# Editing a minibinder against a putative pre-16S rRNA nuclease

The target is a putative pre-16S rRNA nuclease from Actinomycetota, or possibly one domain of it.

Target sequence: MKSQGRVLGVDLGERRIGLALSDPTRILATPLSIIERADNRDADHAAILSIAREHDVNEIVVGWPRSLSGQDGPAARSVREETESLKAAAGGNMVIEMHDERFSTAIADDRLRAAKSKRKKSDDAAAAVFLQAYLDGAS

Starting binder: SLAEMKRRIAEGLKKIFMVLMEKLANGDASDEEIALMNILRPILIAYYEEEERKQEIRAETGIDPDQ

A model of the two together, with the target as the first chain:
Amino acid sequence: MKSQGRVLGVDLGERRIGLALSDPTRILATPLSIIERADNRDADHAAILSIAREHDVNEIVVGWPRSLSGQDGPAARSVREETESLKAAAGGNMVIEMHDERFSTAIADDRLRAAKSKRKKSDDAAAAVFLQAYLDGAS
Amino acid sequence: SLAEMKRRIAEGLKKIFMVLMEKLANGDASDEEIALMNILRPILIAYYEEEERKQEIRAETGIDPDQ
């Protein structure tokens, strides 16, 4: 059985984009890096795609912060719209999926924990949390 | 078997690593917890990369490298 290639997890934050990377067998997700948002999304998306190619990624998974009711709020709609732009930038050469984060504790707890946190949140660790959930569910 | 024991240990360490990763993502990880995560990461990566190699050997040759 040959390697299926790595998955890149992408957390589309307002000011920063968190990145996580899987191993080639798609079992373990680890934090990779953080992209500081540029003045335009085209530059951000080119950076994401460049990193994906550098690491031999053949699938990108974007965190999708849907509500438990299934009605998408402003954040979930914004992520969906940006993901469509990312797909267009990739030109069909990359599998790009959104992962429903409704059952991930990292996203649900994020806003509450920010006020209580002793430390700065790690955006790439957050991406790794949902990527790990995606990998566990895909097996 | 030794292979089964290693698999159980790796599964346990992965669960701990996931808890630590979630704490780090939320800013809740202590210095000691961050240090533990950094110890576990290379161990887990090495284990799963070797498991991939064993699967490739089985698929290509039909030989079980654990034998």

All structures and binding changes here come from a computer model's predictions rather than from measurements.

## Mutant 1: E49D

Problem: Binder E49, in helix 2, has no steady target contact. Which should bind more strongly, E49D or the starting design, our first incumbent?

Solution: Neither; they are predicted to be equivalent, so the incumbent stays. D49 only grazes target R6 and P24, so shortening this acid probably changes little.

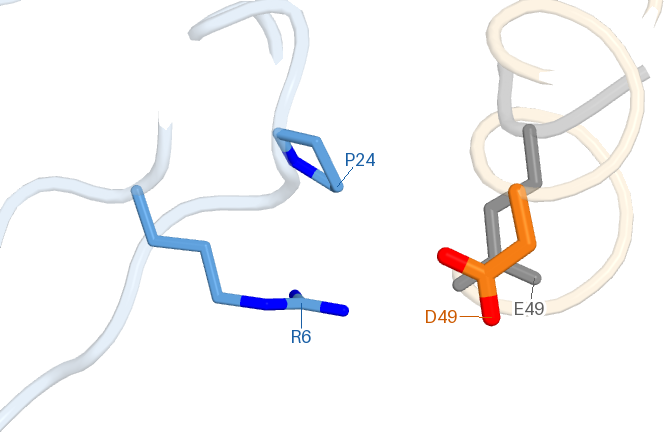
E49D beside target R6 and P24, with the old side chain gray, the new one orange and target residues blue. In every panel, a dashed line is a polar contact in that particular model; the text counts only contacts that most of the models share.

## Mutant 2: K14S/L24N

Problem: In helix 1, binder K14 hydrogen-bonds to target I27's backbone and forms a salt bridge with target D136, while binder L24 rests against target S122 and A125. Might K14S/L24N bind more poorly?

Solution: Yes, poorer binding is expected, and no reliable binding pose emerges. Both edits remove nonpolar surface, a plausible cost, but their effects cannot be separated.

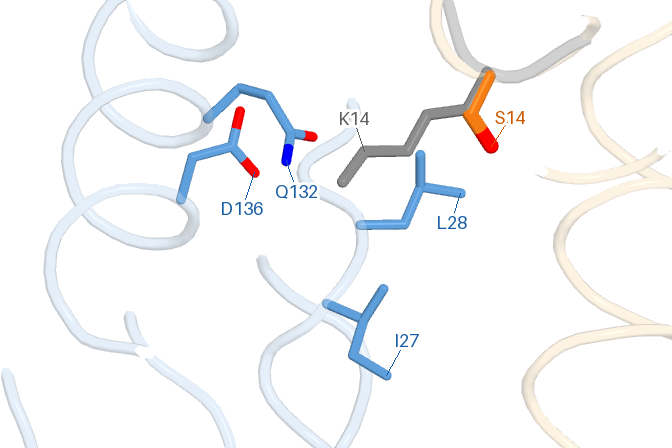
K14S, overlaid on the incumbent's pose, with target I27, L28, Q132 and D136.

## Mutant 3: M21V

Problem: Binder M21, in helix 1, lies against target A128 and V129. Would you expect M21V to destabilise the complex?

Solution: No, the model predicts a large stabilisation, and this mutant becomes the incumbent. V21 meets target P31 and A125. Binder K14 gains packing against target I27, and binder R41 a hydrogen bond to target P31's backbone. Compact, hydrophobic valine may let both helices seat better.

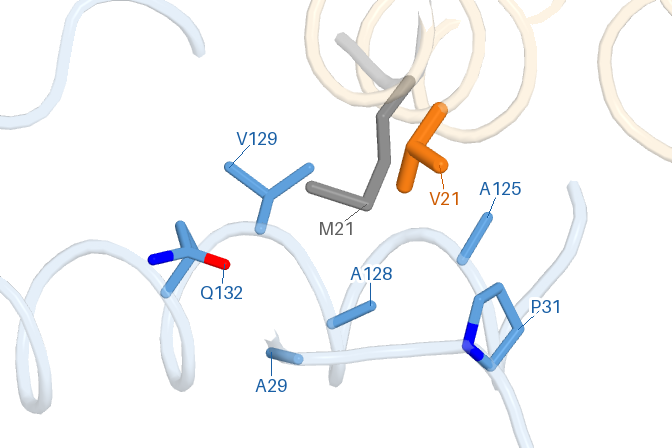
M21V among target P31, A125, A128 and V129.

## Mutant 4: E52V

Problem: Binder E52, in helix 2, contacts target P24 and T25. Should E52V bind more tightly than the incumbent?

Solution: No, it is predicted to bind less tightly. V52 still touches target T25 and trades target P24 for S3, which does not clearly explain the loss.

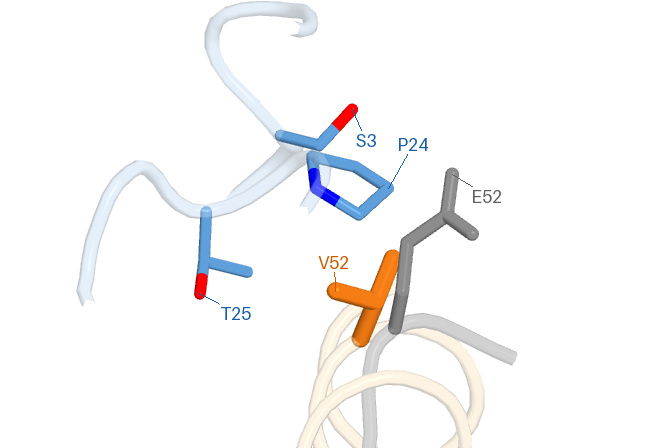
E52V with target S3, P24 and T25.

## Mutant 5: F17H

Problem: Binder F17, in helix 1, packs against target L28 and T30. Which should bind more strongly, F17H or the incumbent?

Solution: The incumbent, by a wide predicted margin. H17 merely brushes target L28, A29 and T30. Binder R41 gains contact with target T30 but loses its hydrogen bond to target P31. The smaller, more polar ring probably covers this patch poorly.

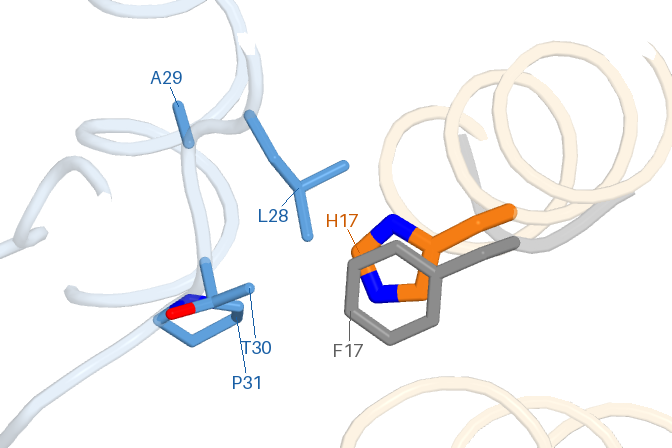
F17H facing target L28, A29, T30 and P31.

## Mutant 6: M18L/L44D

Problem: Binder M18, in helix 1, leans on target Q132, while binder L44, in helix 2, grazes target L28. Might M18L/L44D bind more poorly?

Solution: Yes, much poorer binding is expected. L18 still meets target Q132, and D44 sits against target L28. A charge beside that hydrophobic side chain may be costly, though either edit could contribute.

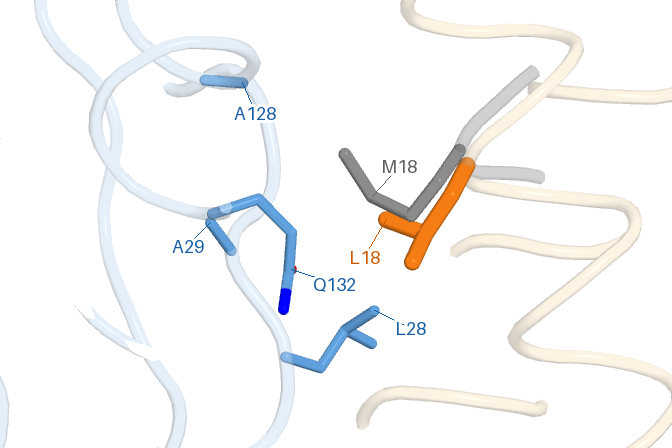
M18L near target L28, A29, A128 and Q132.

## Mutant 7: K14Y

Problem: Binder K14 now lies along target I27 and L28, hydrogen-bonding to the former's backbone. Would you expect K14Y to destabilise the complex?

Solution: Yes, severe destabilisation is predicted, and the binder's placement becomes uncertain. A rigid aromatic ring may be too bulky for the space that flexible lysine occupies.

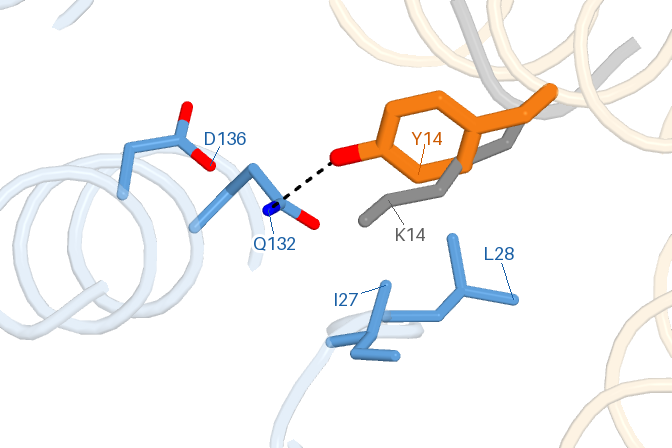
K14Y beside target I27, L28, Q132 and D136.

## Mutant 8: V21Y/A25D

Problem: In helix 1, binder V21 touches target P31 and A125, and binder A25 touches target A125 and A126. Should V21Y/A25D bind more tightly than the incumbent?

Solution: No, modelled binding is far weaker, without a dependable pose. Tyrosine could crowd this close-fitting nonpolar surface, and aspartate could bury a charge against it; neither edit is isolated.

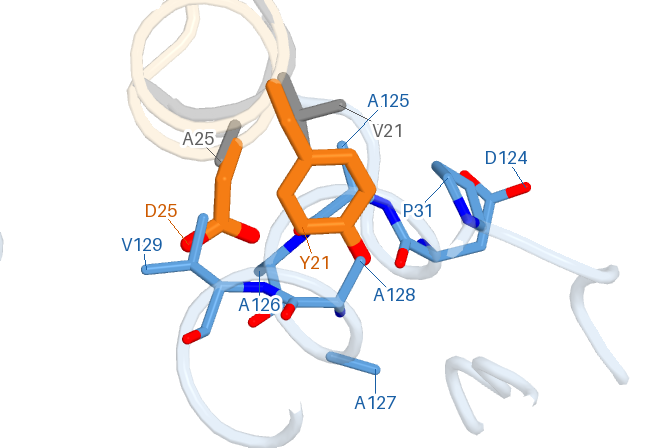
V21Y/A25D, overlaid on the incumbent's pose, with target P31, A125 and A126.

## Mutant 9: F17I

Problem: Binder F17 rests its ring on target L28 and T30. How should F17I rank against the incumbent?

Solution: The incumbent is predicted to bind far more strongly, and the mutant cannot be placed with confidence. Together with F17H, this suggests that the site needs both phenylalanine's broad shape and its hydrophobicity.

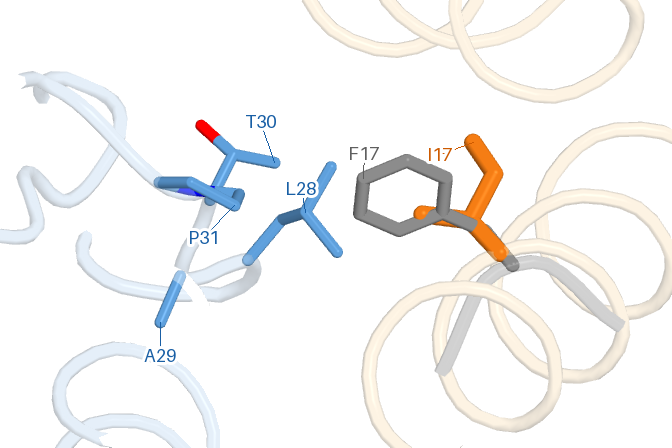
F17I facing target L28, A29, T30 and P31.

## Mutant 10: R41Q/E49D

Problem: In helix 2, binder R41 hydrogen-bonds to target P31's backbone, and binder E49 now forms a salt bridge with target R6. Might R41Q/E49D bind more poorly?

Solution: No, better binding is expected, and both edits join the incumbent. Q41 keeps the hydrogen bond and adds packing against target T30, while D49 keeps the salt bridge. E49D alone was neutral, which points toward R41Q, but that comparison used an earlier incumbent.

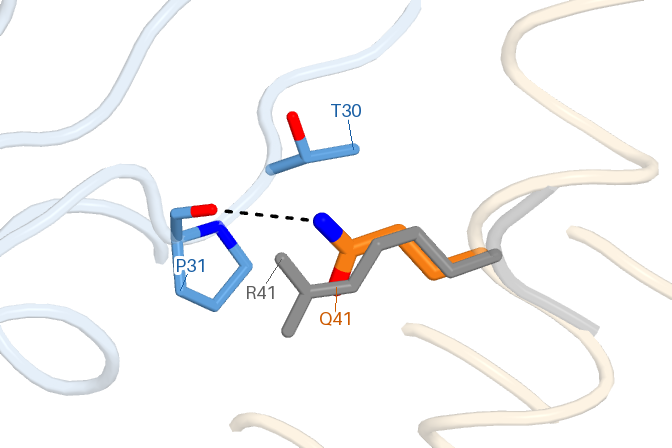
R41Q beside target T30 and P31.

## Mutant 11: G27L/S30W

Problem: In the binder's loop between the helices, G27 skims target R119, K120 and K121, and S30 skims target R119. Would you expect G27L/S30W to destabilise the complex?

Solution: Yes, the computed loss is large, and no trustworthy pose remains. The turn may need glycine's flexibility, or either bulky replacement may collide with the target's loop.

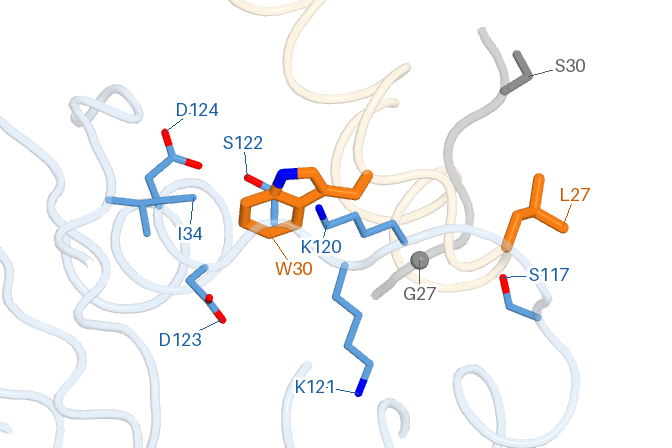
G27L/S30W, overlaid on the incumbent's pose, with target S117, K120, K121 and S122.

## Mutant 12: E22Q/E52G

Problem: Binder E22, in helix 1, lightly touches target V129, and binder E52 rests on target P24 and T25. Should E22Q/E52G bind more tightly than the incumbent?

Solution: Yes, tighter binding is predicted, and both edits carry forward. Q22 packs against target V129 and hydrogen-bonds to target A106's backbone, while G52 only brushes target S3, P24 and T25. Removing a negative charge near target D109 and D110 may help, although the gain cannot be assigned to either edit.

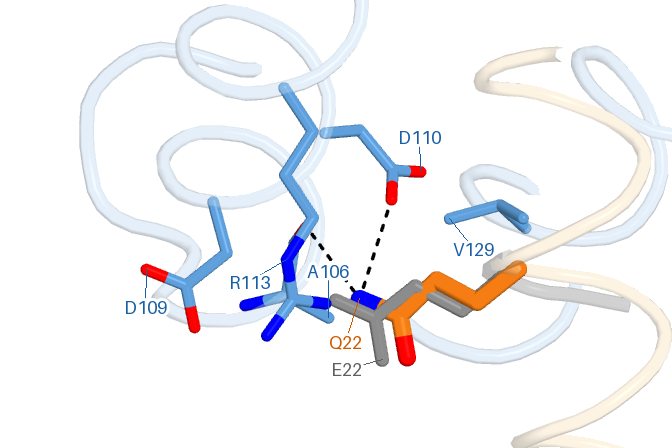
E22Q among target A106, D109, D110, R113 and V129.

## Mutant 13: V21E/E51R

Problem: Binder V21 sits against target P31 and A125, while binder E51, in helix 2, just reaches target T25. Which should bind more strongly, V21E/E51R or the incumbent?

Solution: The prediction heavily favours the incumbent. E21 makes only glancing contacts. Binder R51 hydrogen-bonds to target T25, binder D28 gains a salt bridge with target R113, and binder M37 meets target P31. These gains probably cannot offset replacing a snug valine with a charge, though the edits are not separated.

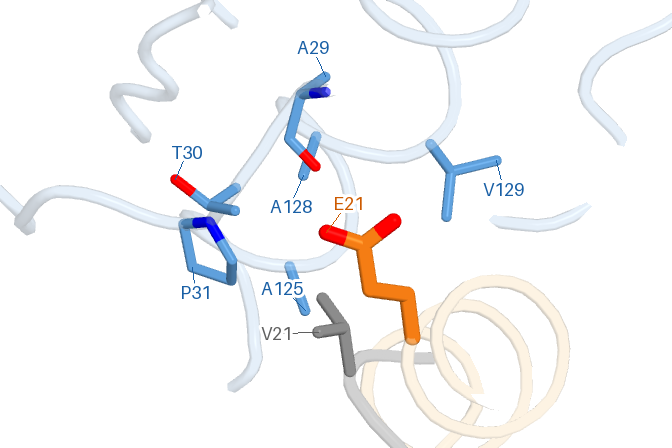
V21E among target P31, A125, A128 and V129.

## Mutant 14: K14L

Problem: Binder K14 still contacts target I27 and L28, with its hydrogen bond to the former's backbone. Might K14L bind more poorly?

Solution: No, similar binding is expected, and the incumbent stays. L14 gives up the hydrogen bond but keeps both packing contacts. Binder M18 and L44 gain packing against target V129 and L28 respectively, while binder Q41 loses its bond to target P31. Lysine's hydrocarbon stretch may matter more here than its charge.

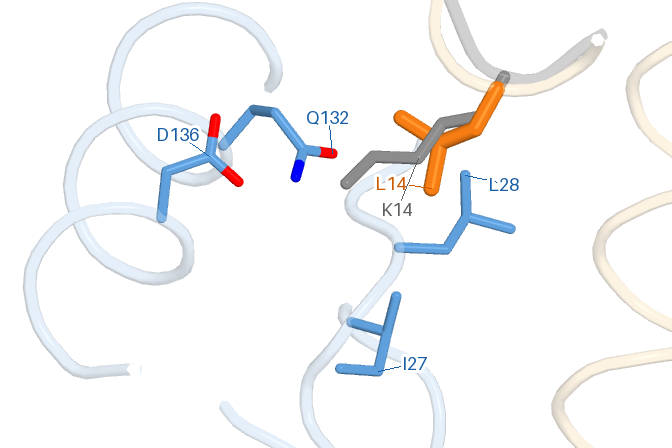
K14L beside target I27, L28, Q132 and D136.

## Mutant 15: M18Y/E51P

Problem: Binder M18 rests on target Q132, and binder E51 grazes target T25. Would you expect M18Y/E51P to destabilise the complex?

Solution: Yes, the modelled complex is far less stable. Y18 retains target Q132 and hydrogen-bonds to target A128's backbone, but P51 has no steady contact and binder Q22 loses its packing against target V129. Tyrosine may displace its neighbours, proline may distort helix 2, or both.

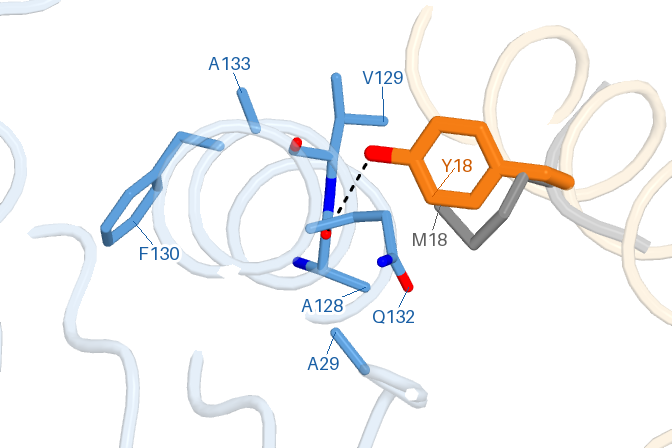
M18Y near target A128, V129 and Q132.

## Mutant 16: L44D

Problem: Binder L44 makes only slight contact with target L28. Should L44D alone bind more tightly than the incumbent?

Solution: No, far weaker binding is predicted, with no reliable pose. Aspartate may be costly beside target L28, or may upset packing between the binder's helices. This edit could therefore explain the loss in mutant 6, leaving M18L's effect unknown.

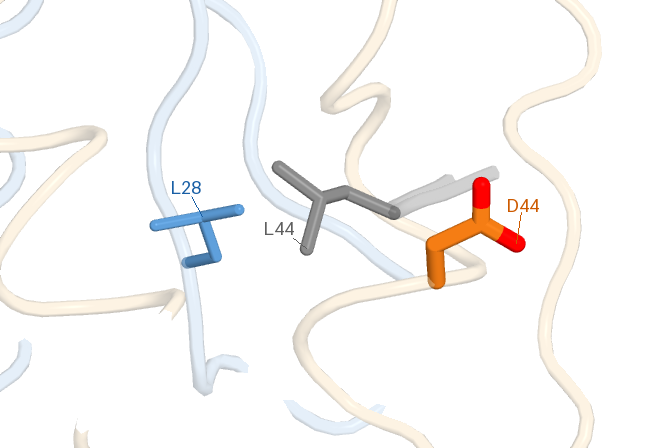
L44D beside target L28.

## What this target wants

The best design is mutant 12, which carries M21V/E22Q/R41Q/E49D/E52G and is predicted to bind far better than the start, with a confidently modelled interface.

Final binder: SLAEMKRRIAEGLKKIFMVLVQKLANGDASDEEIALMNILQPILIAYYDEEGRKQEIRAETGIDPDQ

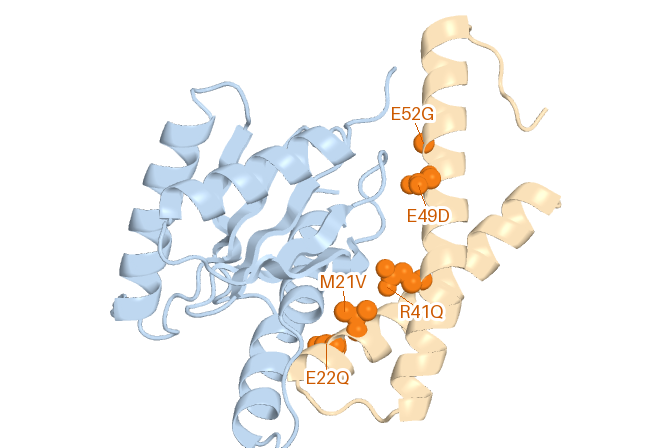
The final complex, with the target pale blue, the binder pale orange and side chains that differ from the start as orange spheres.

The predictions favour a closely fitted, largely nonpolar face on binder helix 1. Keep phenylalanine at 17 against target L28 and T30, and compact valine at 21 against target P31 and A125. Position 14 accepts lysine or leucine along target I27 and L28. Binder M18, L24 and A25 complete the face, though none is varied alone.

Around this face, the favoured design has glutamines at 22 and 41 that hydrogen-bond to the target's backbone, and an acid at 49 paired with target R6. These edits, like E52G, arrive in pairs, so their individual worth is uncertain. The binder's loop also makes backbone hydrogen bonds to target S117 and R119, and binder Y48 covers target D23, I27 and L28.

The predictions argue against tyrosine at binder position 14, histidine or isoleucine at 17, aspartate at 44 and valine at 52. Paired edits also suggest avoiding bulk or charge around 21 and 25, large side chains in the loop, and proline within helix 2.